# Substitutions in an antibody Fv against an ArnR1-like domain

The target was an archaeal ArnR1-like winged helix-turn-helix domain-containing protein, or possibly one domain of it. Its site was a largely helical surface with both nonpolar and charged side chains.

Target sequence: MKRRPNVLIMMELLELVIREPRGPTRLAQAANLNYQRCDEFIRMLSERGLIARDVREGHETYAATPKGVSLFMRWAEIFEELHLS

Starting antibody Fv: VH: QVQLVQSGGEVKKPGASVKVSCKASGYAFTLFRFSWVRQAPGQGLEWMGWISADDGKTNYEQKFQGRVTMTTDTSTGTAYMELRSLTSDDTAVYYCAREFNVRVPGLSPLDFLVWGQGTTVTVSS VL: DIQLTQSPDSLAVSLGERATINCKSSQSLFDSDDQKNYLAWYQQKPGQPPKLLIYWASTRASGVPDRFSGSGSGTDFTLTISSLQAEDVAVYYCQQYLDSPWTFGGGTKVDIK

The two are predicted to dock like this:
């Protein structure tokens, strides 16, 4: 299986949490990542202020921030311009 | 630069229908809902309703309930508005507008607002 | 339904002077959960779609000049153009986006005196 570049994985994770807040287990499963690697990406996104940890009723989830949505939307515009076919 | 490109102007007879298209040039089409707003000559802006690109759910203004149908086609990234049983009172410029449709604290649905260029619909006998 | 009443219907202002537009809502637009007023202002020039100027009553949209400002809370809102420029000749609309149906004010035409 061909390895995805880190930036693509980060944008995939960011899109997933934009669509709905997700716990770390569901996020790893949705992105086809092992838990340790997914946790590393979650930390990278969190450190950059692109996602935020949210605990509701004892459940840990990650949700996108306004900065994260803005960055993803700029990425999507670039992707659209380059991927039009 | 995201753009909404609407179909061209149309001339219709009373009793006919019109279907206006609104092509979005965005990768993330399903993160949005699409509002339709019209403006009769010399008049203000009138909201007609919206459709969620995620699940196809609609919310129509009461005045248009029963005469309007809004749809989306995710494969082409296009929103549609069809208005039936046209009268001369429906002569207007019809705009589509894209609004962010995901709840994110600190983010307004208007933060990524984009308007189409407008489609003139003229209803005359 | 939430009704929005704009005043005045039109005004003429000398270049470089202040223009003030009022919008009154039939119901409060303040949401206590997020502490925001769900009121937007748009500029529309002939033959063009509306352009968003202000949202959340006082937040300037990206790329909007500093001379545009919004204020107010609850039911009473104001758009101010601190130093009118020639390119500011347009019709201005307020809009509420608290509850469906979303509604617009009747518009205020701004001209150079």
């Amino acid at each position: 299986m061909k390895r995805r570049p880190n930036v693509l994985i980060m944008m995939e994770l960011l899109e997933l949490v934009i669509r709905e807040p997700r716990g770390p287990t569901r996020l790893a499963q949705a992105a086809n990542l092992n838990y340790q690697r997914c946790d590393e990406f979650i930390r990278m996104l969190s450190e950059r202020g692109l996602i935020a940890r949210d605990v509701r009723e004892g459940h840990e989830t990650y949700a996108a921030t306004p900065k994260g949505v803005s960055l993803f939307m700029r990425w999507a515009e670039i992707f659209e311009e380059l991927h039009l076919s | 630069q995201v753009q909404l490109v609407q179909s061209g102007g149309e001339v219709k007879k009373p009793g006919a229908s019109v279907k206006v298209s609104c092509k979005a040039s965005g990768y993330a089409f399903t993160l949005f809902r699409f509002s339709w707003v019209r403006q009769a000559p010399g008049q203000g802006l009138e909201w007609m309703g919206w459709i969620s690109a995620d699940d196809g759910k609609t919310n129509y203004e009461q005045k248009f309930q029963g005469r309007v149908t809004m749809t989306t086609d995710t494969s082409t990234g296009t929103a549609y508005m069809e208005l039936r049983s046209l009268t001369s009172d429906d002569t207007a410029v019809y705009y589509c507008a894209r609004e962010f449709n995901v709840r994110v604290p600190g983010l307004s649905p208007l933060d990524f607002l984009v308007w189409g260029q407008g489609t003139t619909v003229t209803v005359s006998s | 339904d939430i009704q929005l009443t704009q005043s005045p219907d039109s005004l003429a202002v000398s270049l470089g002077e202040r223009a003030t537009i009022n919008c009154k809502s039939s119901q409060s637009l303040f949401d206590s959960d997020d502490q925001k007023n769900y009121l937007a202002w748009y500029q529309q020039k002939p033959g063009q779609p509306p352009k968003l100027l202000i949202y959340w009553a006082s937040t300037r949209a990206s790329g909007v000049p500093d001379r545009f400002s919004g204020s107010g809370s609850g039911t009473d809102f104001t758009l101010t153009i601190s130093s009118l420029q020639a390119e500011d000749v347009a019709v201005y609309y307020c809009q509420q986006y608290l509850d469906s149906p979303w509604t617009f004010g009747g518009g205020t035409k701004v001209d150079i005196k």

Structures and outcomes alike came from computational prediction, and none was confirmed by experiment. Each step modified the best design so far, called the template, and was compared with it. Numbering is sequential along each chain.

## Step 1: heavy-chain Y27V + L31M

Note: Y27V + L31M was expected to leave the strength of the complex about unchanged. In CDR-H1, Tyr27 had rested against target Phe72, Ala76 and Phe79, whereas the smaller valine met target Glu80 through packing and a backbone hydrogen bond. Heavy-chain Met31 kept leucine's contacts with target Ile18, Arg19 and Phe72 and added Glu15. Gains and losses may have cancelled, and the starting design remained the template.

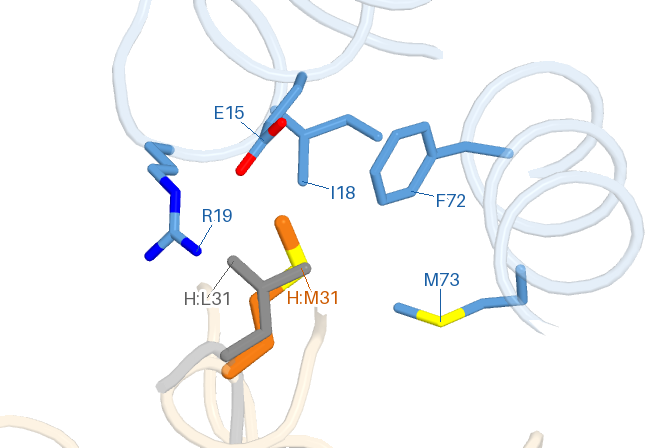
Heavy-chain L31M near target Glu15, Ile18, Arg19 and Phe72, with the old side chain gray, the new one orange and target residues blue. These views use one predicted model apiece and draw its polar contacts as dashes; the text goes by what most predictions agree on, which may be fewer bonds.

## Step 2: heavy-chain L31P + R98P + G106R

Relative to the template, L31P + R98P + G106R was predicted to bind far worse. Heavy-chain Leu31 had sat well within the interface, while Arg98 and Gly106 in CDR-H3 had only grazed target Met73 and Pro66, respectively. No reliable pose emerged. Proline restricts the backbone and may have distorted either loop.

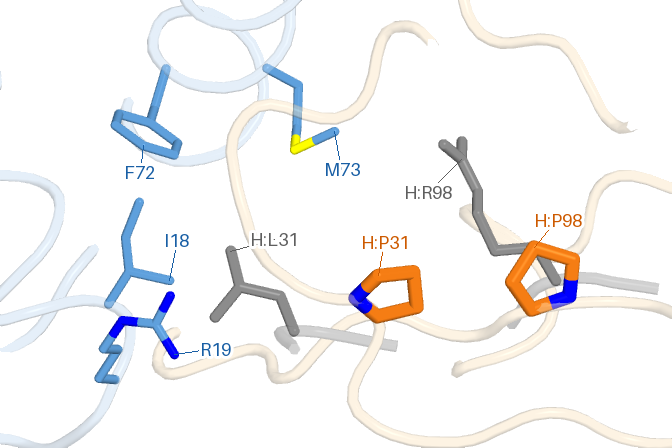
Heavy-chain L31P + R98P laid onto the template's pose, near target Ile18, Arg19, Phe72 and Met73.

## Step 3: heavy-chain G26R + F32S + G106Y

In the G26R + F32S + G106Y variant, predicted recognition of the target was far poorer, and the antibody could not be placed with confidence. Serine removed the heavy-chain Phe32 ring that had covered target Met73. Bulky residues also replaced glycines bordering target Glu80 and Pro66, so either lost packing or crowding could have contributed.

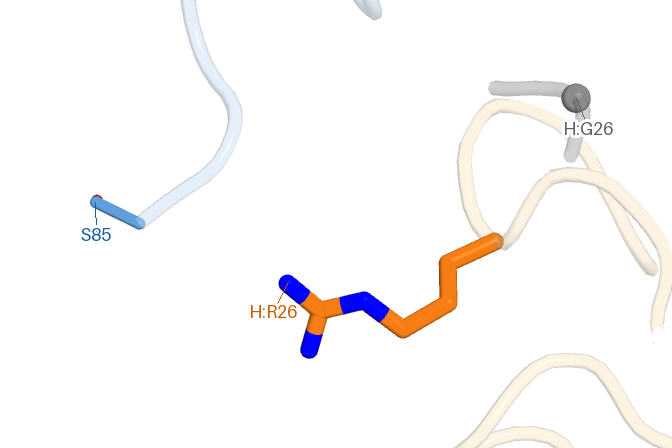
Heavy-chain G26R laid onto the template's pose, near target Ser85.

## Step 4: heavy-chain L31I + F100I + V104K

L31I + F100I + V104K was expected to weaken the complex greatly, and its pose was uncertain. In CDR-H3, Phe100 had contacted target Val69, and Val104 had lain against target Thr65, Pro66 and Val69. A charged lysine plausibly suited that mostly nonpolar patch poorly, although both isoleucines also changed the shape of interface residues.

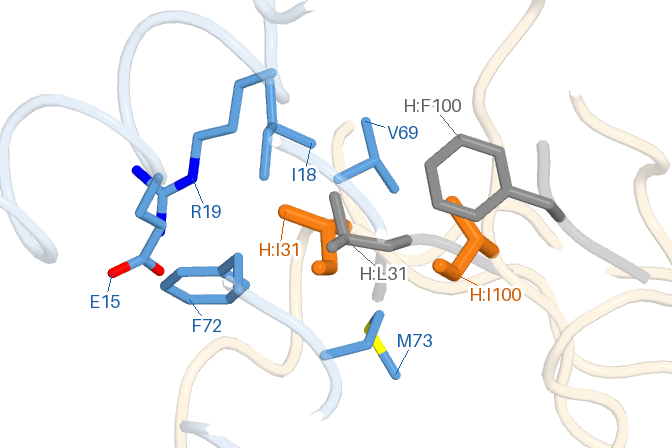
Heavy-chain L31I + F100I near target Ile18, Arg19, Val69 and Phe72.

## Step 5: heavy-chain L31P + F112L

Compared with the template, L31P + F112L was predicted to bind much worse. Phe112 in CDR-H3 had spanned target Val69, Ser70 and Met73, but the variant gave no dependable pose for comparison. Both variants carrying heavy-chain Pro31 fared badly, which cast suspicion on that proline without isolating it.

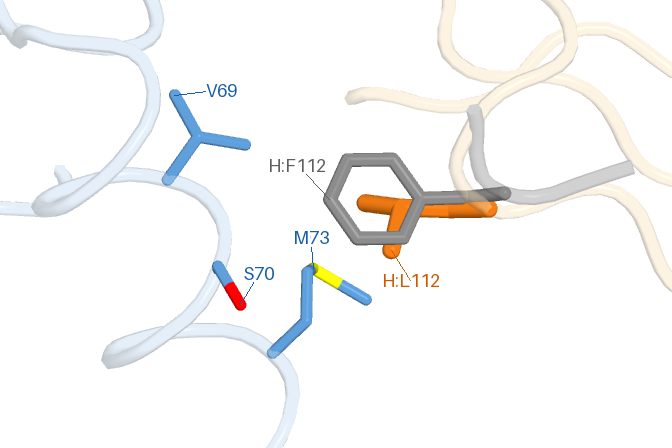
Heavy-chain F112L near target Val69, Ser70 and Met73.

## Step 6: heavy-chain Y27H + G106P

With Y27H + G106P, modelled recognition was far poorer. Histidine offered a smaller ring where tyrosine had met target Phe72, Ala76 and Phe79, and proline replaced a flexible CDR-H3 glycine. Without a trustworthy pose, the cause remained open.

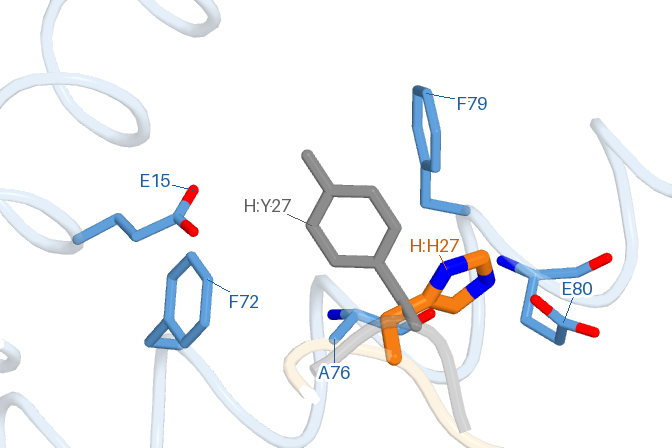
Heavy-chain Y27H laid onto the template's pose, near target Phe72, Ala76 and Phe79.

## Step 7: heavy-chain Y27L + G106L

Note: Y27L + G106L was expected to weaken the complex. Heavy-chain Leu27 stayed against target Ala76 and Phe79 but exchanged Phe72 for Trp75, and heavy-chain Gly26 gained a backbone hydrogen bond to target Glu80. Heavy-chain Leu106 only brushed target Pro66, which lost its contact with heavy-chain Val104. The added bulk may have shifted CDR-H3 without supplying useful packing.

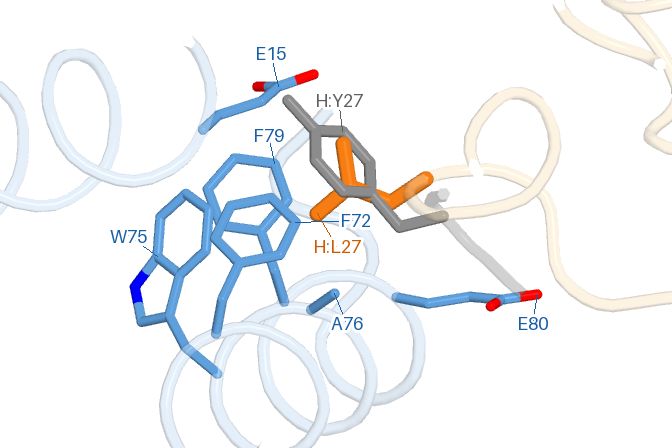
Heavy-chain Y27L near target Phe72, Trp75, Ala76 and Phe79.

## Step 8: heavy-chain D54E + L107Y + F112L

Relative to the template, D54E + L107Y + F112L was computed to bind worse. Glu54 in CDR-H2 just reached target Arg19, while Tyr107 in CDR-H3 merely reproduced leucine's contacts with target Pro66 and Val69. Heavy-chain Leu112 kept target Met73 but released Val69 and Ser70. The decline could not be assigned to one substitution.

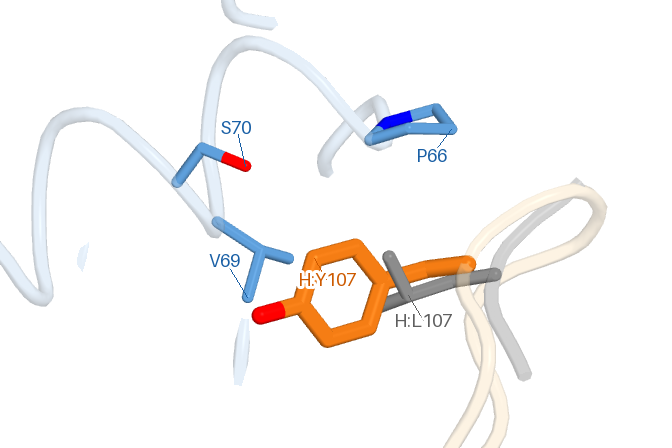
Heavy-chain L107Y near target Pro66, Val69 and Ser70.

## Step 9: heavy-chain Y27W + F32M + F100H

In the Y27W + F32M + F100H variant, predicted recognition was much poorer. Heavy-chain Trp27 extended tyrosine's footprint to target Leu8, Met11, Glu12 and Trp75 and hydrogen-bonded to target Glu15. Heavy-chain Arg98 also gained a salt bridge with target Glu77. However, heavy-chain Met32 and His100 only skimmed target Met73, whereas the phenylalanines had packed against Met73 and Val69, respectively. Losing this central packing may have outweighed the gains around it.

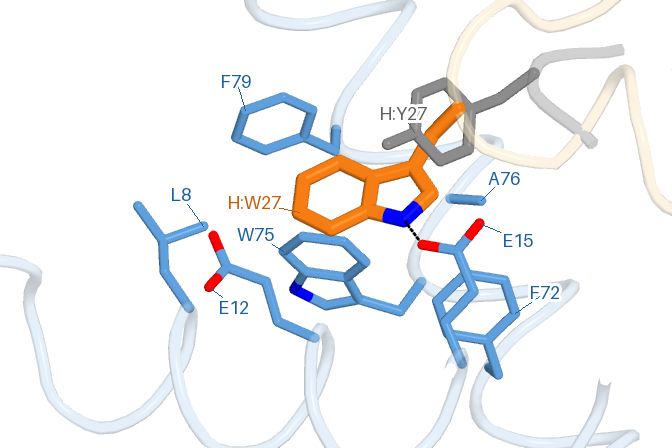
Heavy-chain Y27W near target Leu8, Glu15, Phe72 and Trp75.

## Step 10: heavy-chain L107Y + D111E

L107Y + D111E was expected to weaken the complex severely. Heavy-chain Tyr107 retained target Pro66 and Val69 and added Ser70, while heavy-chain Phe100 and Val102 picked up target Ile18. Neither acid at CDR-H3 position 111 touched the target steadily. These contacts did not explain the loss.

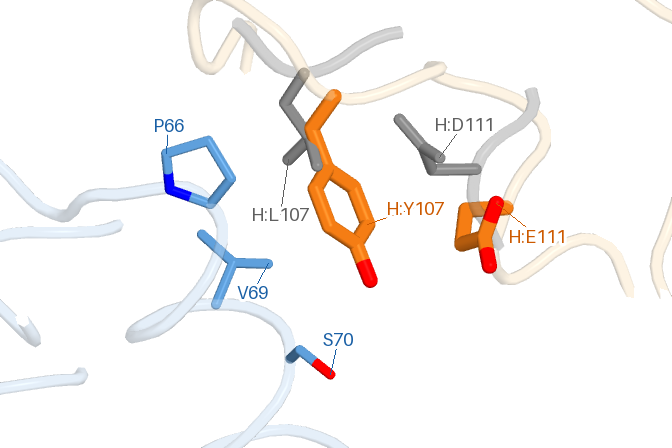
Heavy-chain L107Y + D111E with target Pro66, Val69 and Ser70.

## Step 11: heavy-chain G106E + F112L

Against the template, G106E + F112L was predicted to bind worse. Heavy-chain Glu106 hardly met target Pro66, and heavy-chain Leu112 again held only target Met73. Glutamate brought a charge with no partner on the target and may have restricted the loop, but its effect was inseparable from leucine's.

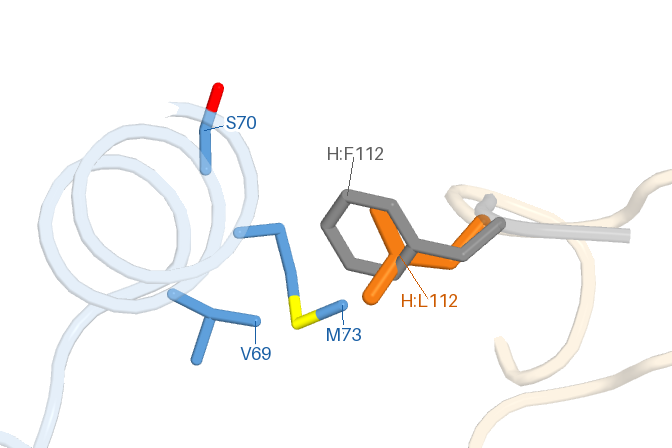
Heavy-chain F112L beside target Val69, Ser70 and Met73.

## Step 12: heavy-chain Y27R + V102F

In the Y27R + V102F variant, predicted recognition was better, and it became the template. Heavy-chain Arg27 lay against target Trp75, Ala76 and Phe79, as arginine's long chain and flat tip allow. In CDR-H3, Phe102 packed against target Arg19, which valine had scarcely reached.

Target Arg19 also gained a backbone hydrogen bond with heavy-chain Thr30 and a salt bridge with heavy-chain Asp54. Target Ile18 passed from heavy-chain Leu31 to Phe100, and heavy-chain Phe112 left target Ser70. Closer engagement of Arg19 may have helped, though neither substitution was tested alone.

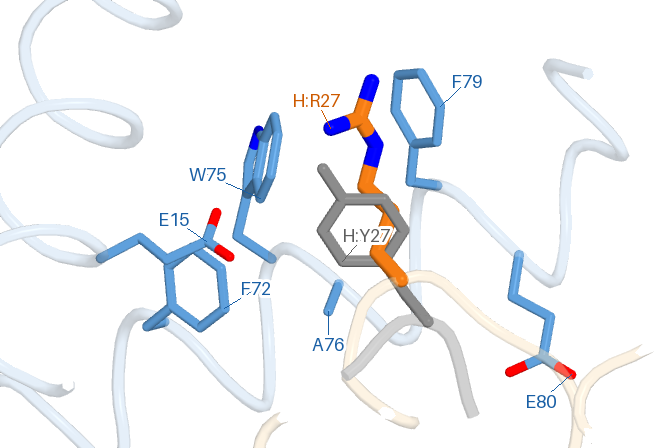
Heavy-chain Y27R near target Glu15, Trp75, Ala76 and Phe79.

## Step 13: heavy-chain F100W + G106L + F112M

Note: F100W + G106L + F112M was expected to weaken the complex. Heavy-chain Trp100 kept target Ile18 and Val69 and added Met73, while heavy-chain Met112 lost Met73 and only grazed Val69. Heavy-chain Leu106 remained marginal at target Pro66. As in step 7, replacing the glycine may have been costly, and the template was kept.

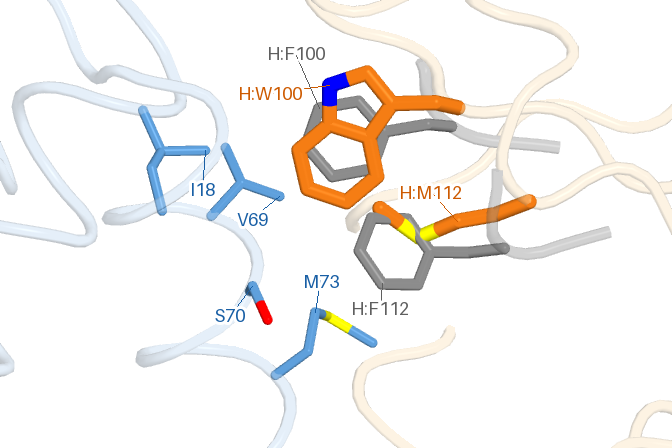
Heavy-chain F100W + F112M near target Ile18, Val69 and Met73.

## Step 14: heavy-chain G26H + A28T + D54E

Relative to the template, G26H + A28T + D54E was predicted to bind better, and all three substitutions were carried forward. In CDR-H1, His26 and Arg27 both gained backbone hydrogen bonds to target Glu80, while Thr28 preserved alanine's contact with target Met73. Heavy-chain Glu54 gave up aspartate's salt bridge with target Arg19. Better seating of the loop beside Glu80 may have more than repaid that loss.

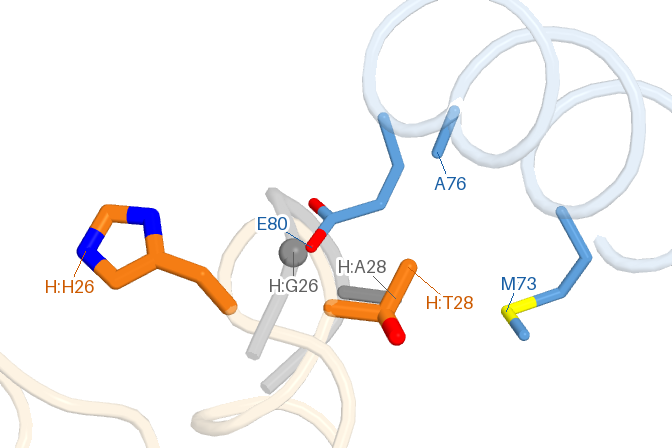
Heavy-chain G26H + A28T near target Met73, Ala76 and Glu80.

## Step 15: heavy-chain H26R + R98M + L107I

With H26R + R98M + L107I, modelled recognition was poorer, so the template stood. Heavy-chain Arg26 lacked the backbone hydrogen bond to target Glu80, and heavy-chain Met98 lost arginine's faint contact with target Met73. Heavy-chain Ile107 still covered target Pro66 and Val69, but heavy-chain Val104 came away from target Thr65 and Pro66. New packing elsewhere on target Met73 and Trp75 apparently did not compensate.

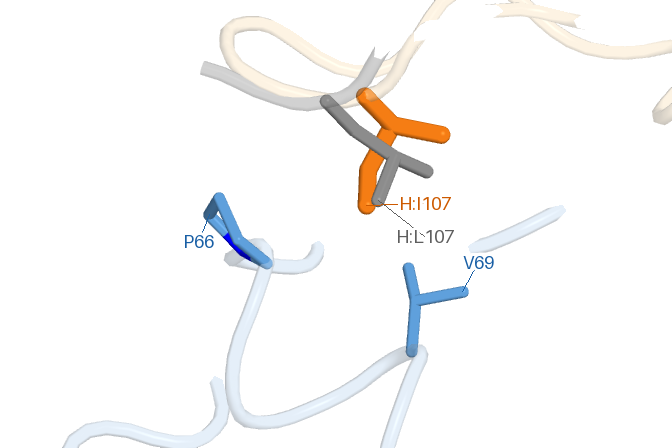
Heavy-chain L107I near target Pro66 and Val69.

## Step 16: light-chain Y38R + A61E

Y38R + A61E was expected to leave the complex about as strong as before, and it was not retained. Position 38 in CDR-L1 and position 61 in CDR-L2 made no lasting target contact before or after, which probably explained why the new charges mattered little.

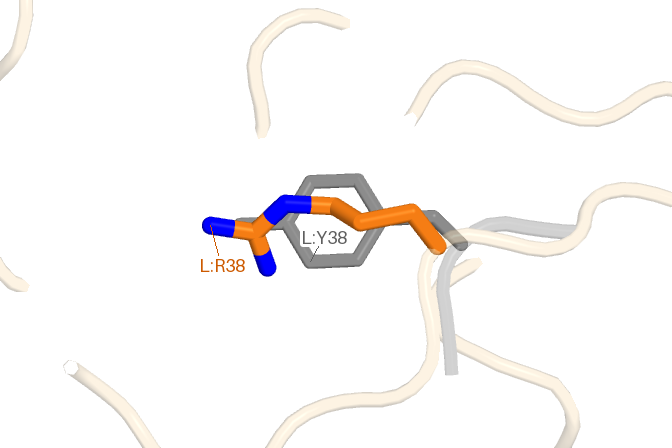
Light-chain Y38R, with no target residue close enough to be drawn.

## Step 17: heavy-chain F112G + light-chain P101T

Compared with the template, F112G + P101T was predicted to bind better and took its place. Glycine removed the ring that had rested on target Val69 and Met73, while Thr101 in CDR-L3, like proline, made no steady contact. Heavy-chain Phe102 moved from target Arg19 onto Val69, heavy-chain Val104 gained target Ala64, and heavy-chain Phe100 left target Ile18.

Removing the side chain entirely may have let CDR-H3 resettle in a way that leucine and methionine had not. An indirect contribution from the light-chain substitution was also possible.

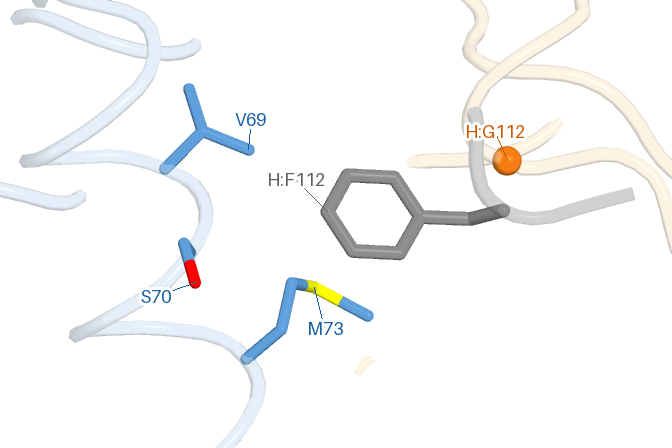
Heavy-chain F112G with target Val69, Ser70 and Met73.

## Step 18: heavy-chain H26G + R27Y + F102V

In the H26G + R27Y + F102V variant, which restored three starting residues, predicted recognition was far poorer. In the template, heavy-chain Arg27 had by now formed a salt bridge with target Glu15, which neutral tyrosine could not replace. Heavy-chain Val102 kept target Ile18 but lost Val69, and heavy-chain Thr30 lost its backbone hydrogen bond to target Arg19. The backbone bonds to target Glu80 survived, suggesting that the missing charge and ring mattered more than the histidine.

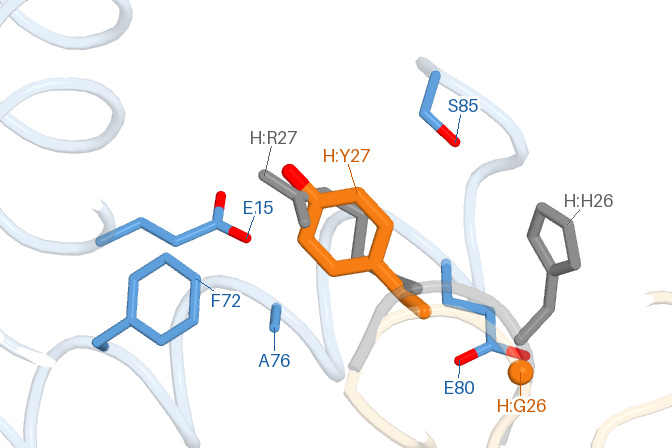
Heavy-chain H26G + R27Y near target Glu15, Ala76 and Glu80.

## The final design

The step 17 template was the best overall and was predicted to bind far better than the start, with a confidently modelled interface. It carried heavy-chain G26H + Y27R + A28T + D54E + V102F + F112G and light-chain P101T.

Final sequence: VH: QVQLVQSGGEVKKPGASVKVSCKASHRTFTLFRFSWVRQAPGQGLEWMGWISAEDGKTNYEQKFQGRVTMTTDTSTGTAYMELRSLTSDDTAVYYCAREFNFRVPGLSPLDGLVWGQGTTVTVSS VL: DIQLTQSPDSLAVSLGERATINCKSSQSLFDSDDQKNYLAWYQQKPGQPPKLLIYWASTRASGVPDRFSGSGSGTDFTLTISSLQAEDVAVYYCQQYLDSTWTFGGGTKVDIK

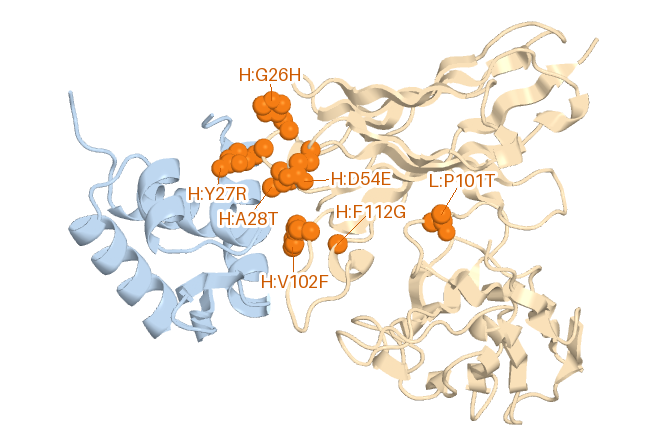
The whole final complex, with the target pale blue, the binder pale orange and side chains that differ from the start as orange spheres.

## What the predictions favored

Two heavy-chain loops carried the interface. In CDR-H1, the predictions favored a long, positive Arg27 reaching target Glu15 and Ala76, with backbone hydrogen bonds from positions 26 and 27 to target Glu80. Polar heavy-chain Thr30 bonded to target Arg19, and nonpolar heavy-chain Leu31 lay against target Arg19 and Phe72. A small residue at heavy-chain position 28 and an aromatic ring at 32 covered target Met73.

In CDR-H3, they favored nonpolar side chains gathered around target Val69: phenylalanines at 100 and 102, and aliphatic Val104 and Leu107 toward the target's Ala64 to Pro66 stretch. Glycine suited heavy-chain position 112, at least alongside light-chain Thr101.

They disfavored variants that put proline into these loops or replaced heavy-chain Phe32, Arg98, Phe100, Val104, Gly106 or Leu107. Because substitutions always came in groups, these preferences remained inferences about individual positions.